# Substitutions in a nanobody modelled against GALT6

The starting design is a 123-residue nanobody (VHH) that sits against hydroxyproline O-galactosyltransferase GALT6 of Arabidopsis thaliana mainly through its CDR3 loop.

Starting design: QLQLQESGPGLVKPSETLSLTCTVSGGSISSGGYYWGWIRQPPGKGLEWIGHIDYSGSTYYNPSLENRVTISVDTSKNQFSLKLSSVTAADTAVYYCARTRYDSWNEVLFDYRGQGTLVTVSS

Target: NIMELPCGLTLGSHITVVGKPRAAHSEKDPKISMLKEGDEAVKVSQFKLELQGLKAVEGEEPPRILHLNPRLKGDWSGKPVIEQNTCYRMQWGSAQRCEGWRSRDDEETVDGQVKCEKWARDDSITSKEEESSKAASWWLSRLIGRSKKVTVEWPFPFTVDKLFVLTLSAGLEGYHVSVDGKHVTSFPYRTGFTLEDATGLTINGDIDVHSVFAG

Co-folded model of the target and the binder:
Amino acid sequence: NIMELPCGLTLGSHITVVGKPRAAHSEKDPKISMLKEGDEAVKVSQFKLELQGLKAVEGEEPPRILHLNPRLKGDWSGKPVIEQNTCYRMQWGSAQRCEGWRSRDDEETVDGQVKCEKWARDDSITSKEEESSKAASWWLSRLIGRSKKVTVEWPFPFTVDKLFVLTLSAGLEGYHVSVDGKHVTSFPYRTGFTLEDATGLTINGDIDVHSVFAG
Amino acid sequence: QLQLQESGPGLVKPSETLSLTCTVSGGSISSGGYYWGWIRQPPGKGLEWIGHIDYSGSTYYNPSLENRVTISVDTSKNQFSLKLSSVTAADTAVYYCARTRYDSWNEVLFDYRGQGTLVTVSS
């Protein structure tokens, strides 16, 4: 499941992965679940797509310029998430977690794309409250400065046993990931890595990879 | 902000025990969900995982070192420690304490690391 990138990547490069996630399996010590000694086994379905870079030190593993980790089941939050990071010399950077919701106002962007798209309802206000305050809510919200959160429900981009088409593209400010033509996440470039440093792509985990190609 | 700081002697005689302490600030060892561990880098070589411990005292060691390594935690001081017995010149290295996060693929990778301390084993 590896693609060599002998000349690295350049602006506008993209990689397409066609795959199918596997069903969750029982796992006694899944680290993404943060289980304690004595806890019951949990069901896990997750995979990772990683861009490899140039070794920092001979004898070490190549750094992971991009670690893209969809967790369909088994994450400690109890929800499907997509986590992204770098790993350099055995050390993870700061994780970016896409949990299916965004803050109201301050979405960070990469090349004009949000870092994390939504796929779950993130509405702490119930349908009953929304219905009961339909007419009054508009101007009451203006009076007290409170606005009702509005979320767009969108299914998690990956479904067990369903083929997906993932596109990873190199933009000016970072990597962009789309699934089935829809933006999912963007990951800003991190200090110390250039597009030319990408040497390969790996894909591992609970996934059947059907094809990988560059365009 | 979480910080890790190594302390201990920088010089150890052969056959003796190397002993280091990591003091954790800006976070708590007892809050679970993480492992606390040690890595090292001998001169001219890559990083080597030594082992780690959780807040309850469960330990996990690199099999190549496990018969010489003891890692312990003192939650009351927010510290954890490394003892490596019967050292030789091969144990000369920069030692780092670290907070470890795993994935399901049996990789031992960390999200926070101390600045490191050189320990020299000198005959």

All structures and changes in binding are computed predictions, unconfirmed by measurement. Numbering runs sequentially along each chain and follows no antibody scheme.

In the binder's CDR3, Trp105 rests against target Gln46, Phe47, Lys48 and Gly205, while Glu107 forms salt bridges with target Lys48 and Arg64. Binder Leu109 lies against target Cys87, Met90 and Trp92, and Phe110 pairs its backbone with those of the last two. From the framework, Gln41 and the Leu47 backbone hydrogen-bond to target Arg89 and Glu60, respectively. Every substitution below is in the binder, and each variant is compared with the working design, the best so far.

1. Were the binder to carry p.Thr100Gly and p.Asp103His in CDR3, how would it fare against the starting design? Slightly better, the prediction says, and this becomes the working design. Asp103 only grazes target Lys31, whereas His103 lies against target Trp92, a plausible partner for its ring. Position 100 makes no steady contact either way. Elsewhere, binder Ile39 meets target Met90 and binder Arg101 leaves the like-charged target Arg71, though binder Phe110 loses target Gln91. Neither substitution can be credited alone.

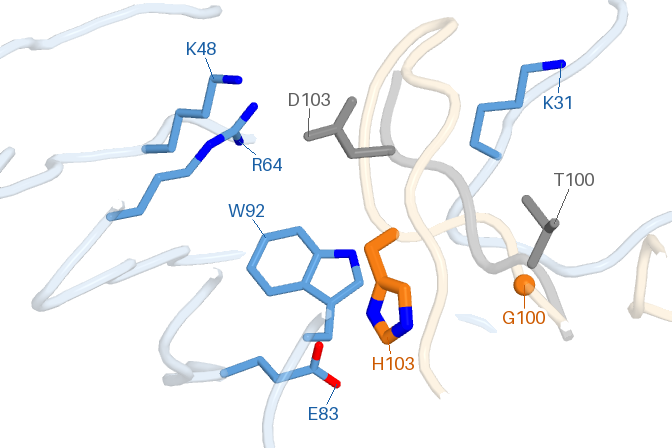
Close-up of p.Thr100Gly and p.Asp103His, with old side chains gray, new ones orange and target residues, including Lys31 and Trp92, blue. The close-ups each come from a single predicted structure, whose polar contacts are dashed; the text goes by what most predictions agree on, which may be fewer bonds.

2. Assume p.His103Asp and p.Val108Lys are introduced in CDR3. Is binding predicted to drop? No, it is predicted to stay about level, and the working design stands. Position 103 trades target Trp92 for a glancing touch on Lys31, and binder Gln41 loses its hydrogen bond to target Arg89. Valine and lysine at 108 both merely brush target Met90, which may explain why a charge is tolerated there.

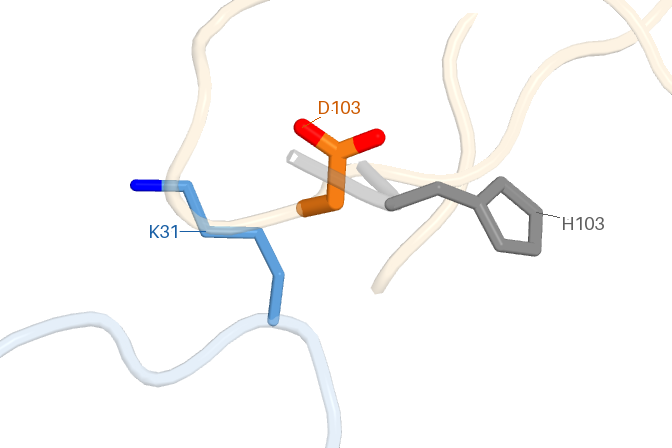
The p.His103Asp substitution with target Lys31, the old binder laid onto the new pose.

3. Do p.Ser58Tyr in CDR2 and p.His103Asp strengthen or weaken the complex? They are predicted to weaken it greatly and are not kept. Beforehand, Ser58 has no lasting contact and His103 rests on target Trp92; afterwards, the binder cannot be placed reliably. Since Asp103 is tolerated in variant 2, suspicion falls on the bulky tyrosine or the combination, but no contact explains the loss.

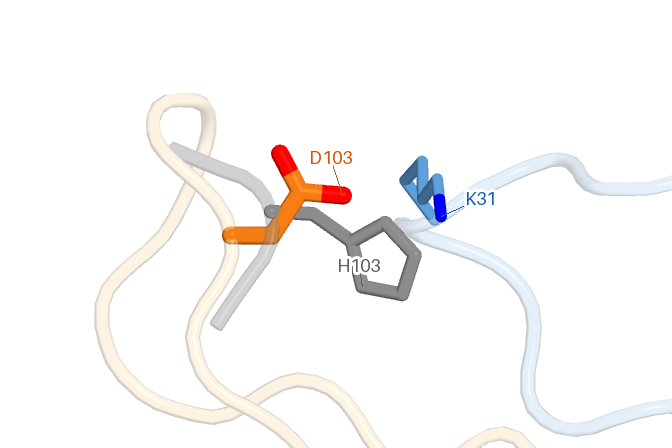
Target Lys31 and p.His103Asp, with the old binder superimposed on the new pose.

4. True or false: the CDR3 variant with p.Tyr102Glu and p.His103Asp binds less tightly than the working design. False; predicted binding is roughly equal, and nothing is carried forward. Tyr102 leans on target Lys31, while Glu102 only skims Lys31, Ile32 and Ser33. Asp103 gives up target Trp92 and just reaches Ile32. Added negative charge near the lysine may offset the lost packing, although no salt bridge appears.

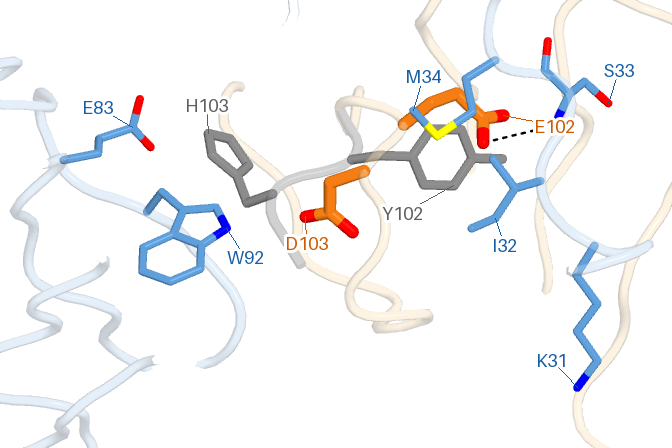
The p.Tyr102Glu and p.His103Asp substitutions with target Lys31, Ile32, Ser33 and Trp92.

5. How would a binder with p.Arg101Tyr and p.His103Asp, both in CDR3, compare with the working design? It is predicted to fare far worse and is set aside. Arg101 has no steady target partner in the working design, where His103 meets target Trp92, and the variant yields no trustworthy pose. With Asp103 tolerated elsewhere, tyrosine at 101 may disturb the loop's shape, though the contacts cannot show this.

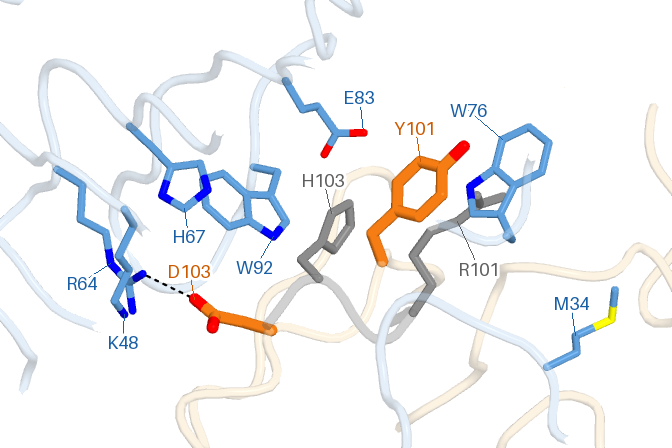
The p.Arg101Tyr and p.His103Asp substitutions amid target residues including Trp76, Glu83 and Trp92.

6. Suppose CDR3 takes p.His103Glu and p.Ser104Pro. Is binding expected to fall? No, it is expected to hold about steady, so the working design remains. Glu103 keeps the packing against target Trp92 and adds a hydrogen bond to it. Pro104 meets target Gln46, where the working design's serine has no stable contact. Binder Tyr102 gains target Ile32, and binder Arg101 forms a salt bridge with target Glu83 but nears the like-charged Arg71. Framework losses, namely Gln41's bond to target Arg89 and Leu47's packing against target Glu60, may cancel the gains.

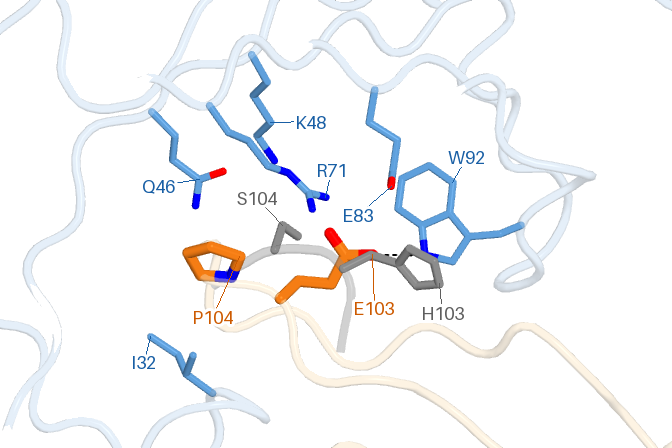
The p.His103Glu and p.Ser104Pro substitutions with target Ile32, Gln46, Arg71, Glu83 and Trp92.

7. Is the complex strengthened or weakened by p.His103Asp with p.Ser104Ala? It is predicted to be strengthened, and this becomes the working design, carrying Gly100, Ala104 and the original Asp103. Unlike the serine it replaces, Ala104 settles against target Ile32, a methyl group on a nonpolar helix side chain. Asp103 only grazes target Lys31, Ile32 and Trp92, giving up histidine's packing, and binder Leu47 no longer rests on target Glu60. Alanine is the likelier source of the gain, though it is not tested alone.

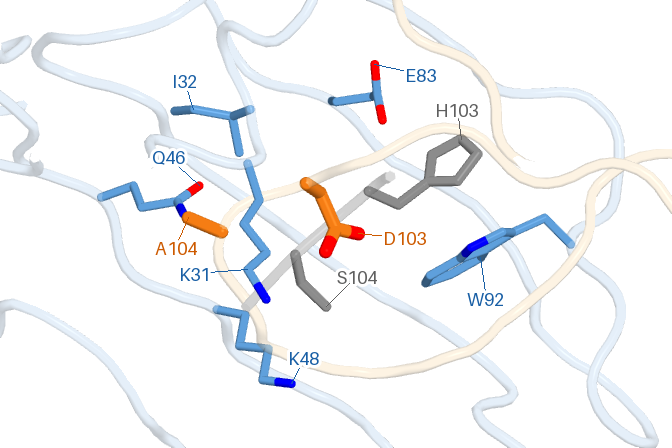
The p.His103Asp and p.Ser104Ala substitutions with target Lys31, Ile32, Gln46 and Trp92.

8. True or false: p.Ala104Ser with p.Trp105Phe in CDR3 loosens binding. True, predicted binding is weaker, and the pair is dropped. Ser104 exchanges packing against target Ile32 for hydrogen bonds to Glu27 and Gln46. Phe105 retains target Gln46, Phe47 and Lys48, but the smaller ring misses Asn69, Asn204 and Gly205, which tryptophan reaches. The lost packing seemingly outweighs the polar gains, even with binder Tyr55 newly hydrogen-bonded to target Asp29 and Lys36.

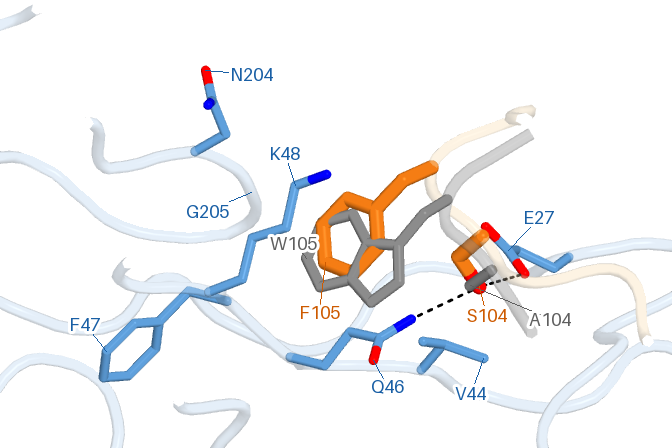
The p.Ala104Ser and p.Trp105Phe substitutions with target Glu27, Gln46, Phe47, Lys48, Asn204 and Gly205.

9. Were CDR3 to carry p.Tyr102Phe and p.Ala104Ser, how would the binder fare? Worse, by prediction, so the working design is unchanged. Phe102 keeps target Lys31 but loses Met34. Ser104 leaves target Ile32 to lie against Lys31 and hydrogen-bond to Gln46. Binder Trp105 also loses target Asn204, and binder Arg113 its bond to target Gln91. The serine shared with variant 8 suggests that Ile32 packing matters, without proving it.

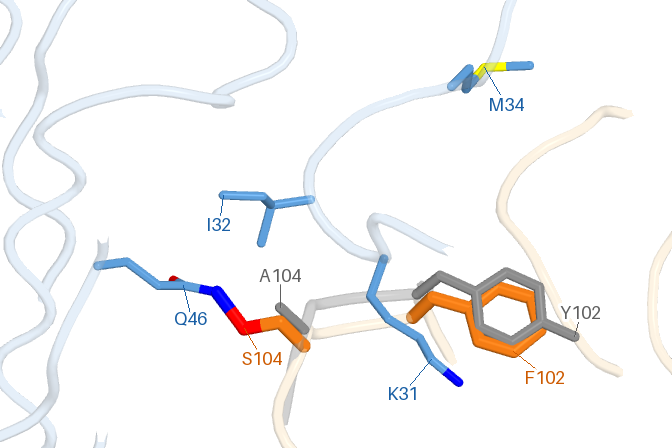
The p.Tyr102Phe and p.Ala104Ser substitutions with target Lys31, Ile32, Met34 and Gln46.

10. Assume p.Trp105Ser and p.Phe110Glu are made in CDR3. Is binding predicted to drop? Yes, sharply, and neither is kept. In the working design, Trp105 spans the target patch around Phe47, while Phe110 covers target Met90 and pairs with the backbone there. The variant has no dependable pose. Replacing both aromatic groups with polar ones probably strips away central packing, though their shares cannot be separated.

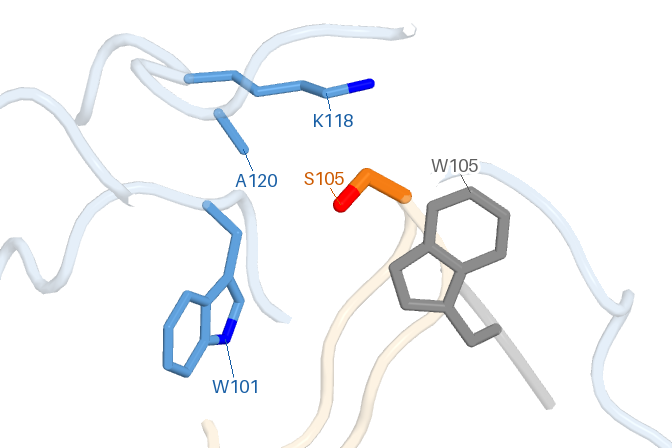
The p.Trp105Ser substitution with target Trp101, Lys118 and Ala120, the old binder laid onto the new pose.

11. Do p.Gly32Arg and p.Gly33Ser in CDR1, together with p.Ala104His, strengthen or weaken the complex? Neither; computed binding is about the same, and the working design stays. His104 keeps alanine's contact with target Ile32 and extends to Glu27 and Val44, while binder Tyr102 also reaches Ile32. Arg32 newly brushes target Met34, as position 33 does both before and after. The added contacts do not explain the level result.

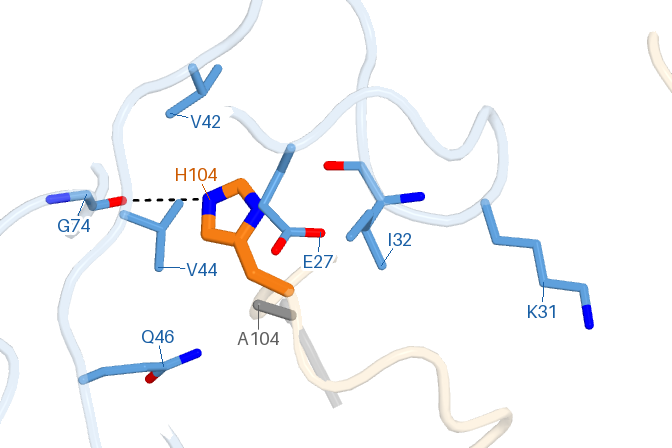
The p.Ala104His substitution with target Glu27, Ile32 and Val44.

12. True or false: a variant with p.Gly32Arg and p.Ala104His binds less tightly than the working design. False; it is predicted to bind more tightly and becomes the working design. Where alanine meets only target Ile32, His104 fits against Ile32 and Val44 and hydrogen-bonds to the Gly74 backbone, uses that suit a ring bearing polar nitrogens. Arg32, replacing a glycine without steady contact, just skims target Met34 and Gly38, so histidine seems the larger contributor. Variant 11 differs only by Ser33, which therefore appears to cancel the gain, perhaps by restricting the CDR1 backbone.

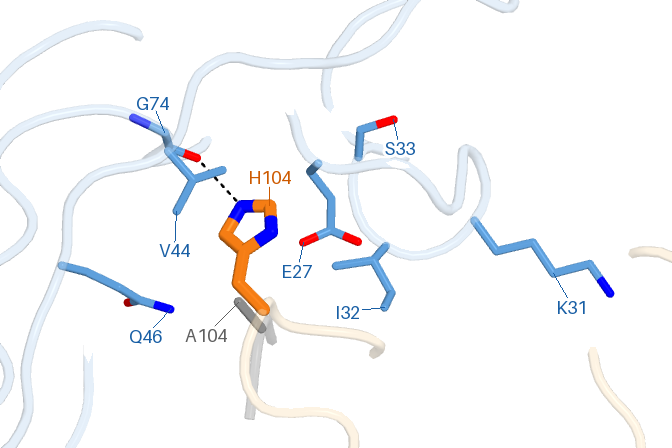
The p.Ala104His substitution with target Ile32, Val44 and Gly74.

13. How would the binder fare with p.Arg32Gly, p.Gly100Asp and p.His104Ser? Far worse, according to the prediction, and the variant is discarded. Ser104 loses histidine's packing and backbone bond, scarcely reaching target Glu27, and Gly32 loses arginine's light touches. The pose shifts, and binder Ile39 leaves target Met90. Position 100 still has no steady contact. Because this is simply the starting sequence with Asp100, the fall may reflect undone gains as much as any harm from aspartate.

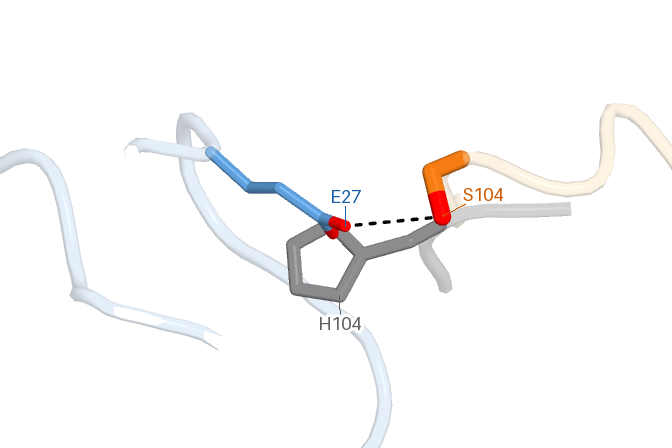
The p.His104Ser substitution with target Glu27, the old binder overlaid on the new pose.

14. Suppose p.Gly33Ser, p.Tyr55Lys and p.His104Phe are introduced, one in each CDR. Is binding expected to fall? Yes, a large drop is predicted, and the working design stands. Tyr55 rests against target Lys31, whereas Lys55 makes no lasting contact and may be repelled by it. Phe104 covers target Pro30, Ile32, Val44, Gln46 and Gly74 but cannot make histidine's hydrogen bond. Ser33, already suspect, grazes target Met34 as glycine does. Any of the three could contribute.

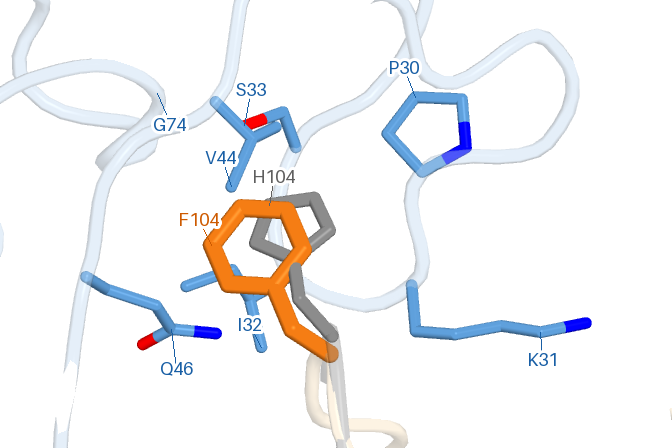
The p.His104Phe substitution with target Pro30, Ile32, Val44, Gln46 and Gly74.

The best design overall is variant 12, predicted to bind far better than the start, with a confidently modelled interface. It differs from the start by p.Gly32Arg, p.Thr100Gly and p.Ser104His.

Final design: QLQLQESGPGLVKPSETLSLTCTVSGGSISSRGYYWGWIRQPPGKGLEWIGHIDYSGSTYYNPSLENRVTISVDTSKNQFSLKLSSVTAADTAVYYCARGRYDHWNEVLFDYRGQGTLVTVSS

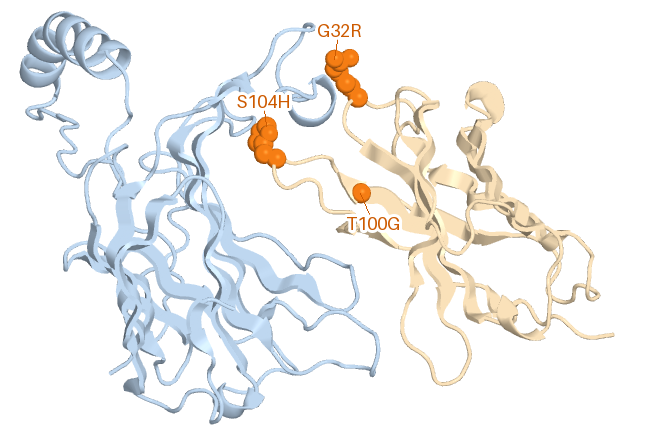
The whole final complex, with the target pale blue, the binder pale orange and side chains that differ from the start as orange spheres.

Against this target, the predictions favor a CDR3 with a broad aromatic side chain at 105, preferably tryptophan, for the target's Gln46, Phe47 and Lys48 patch. They also favor keeping Phe110 against target Met90. Acidic Glu107, facing target Lys48 and Arg64, and nonpolar Leu109, beside target Met90 and Trp92, help carry the modelled interface, though neither is varied. At 104 the favored side chains pack against target Ile32, and histidine can add Val44 and a bond to the Gly74 backbone. In support, binder Asp54, Tyr55, Tyr60 and Tyr102 surround target Lys31, while the framework engages target Glu60, Arg89, Met90 and Gln91.

Binder positions 102, 103 and 108 accept charged residues in some combinations. The predictions favor keeping glycine at 33 and 100, and they disfavor variants that shrink Trp105, put an acid at 110, return serine to 104, place lysine at 55 or introduce tyrosine at 58 or 101, although each of those substitutions is tested only alongside others.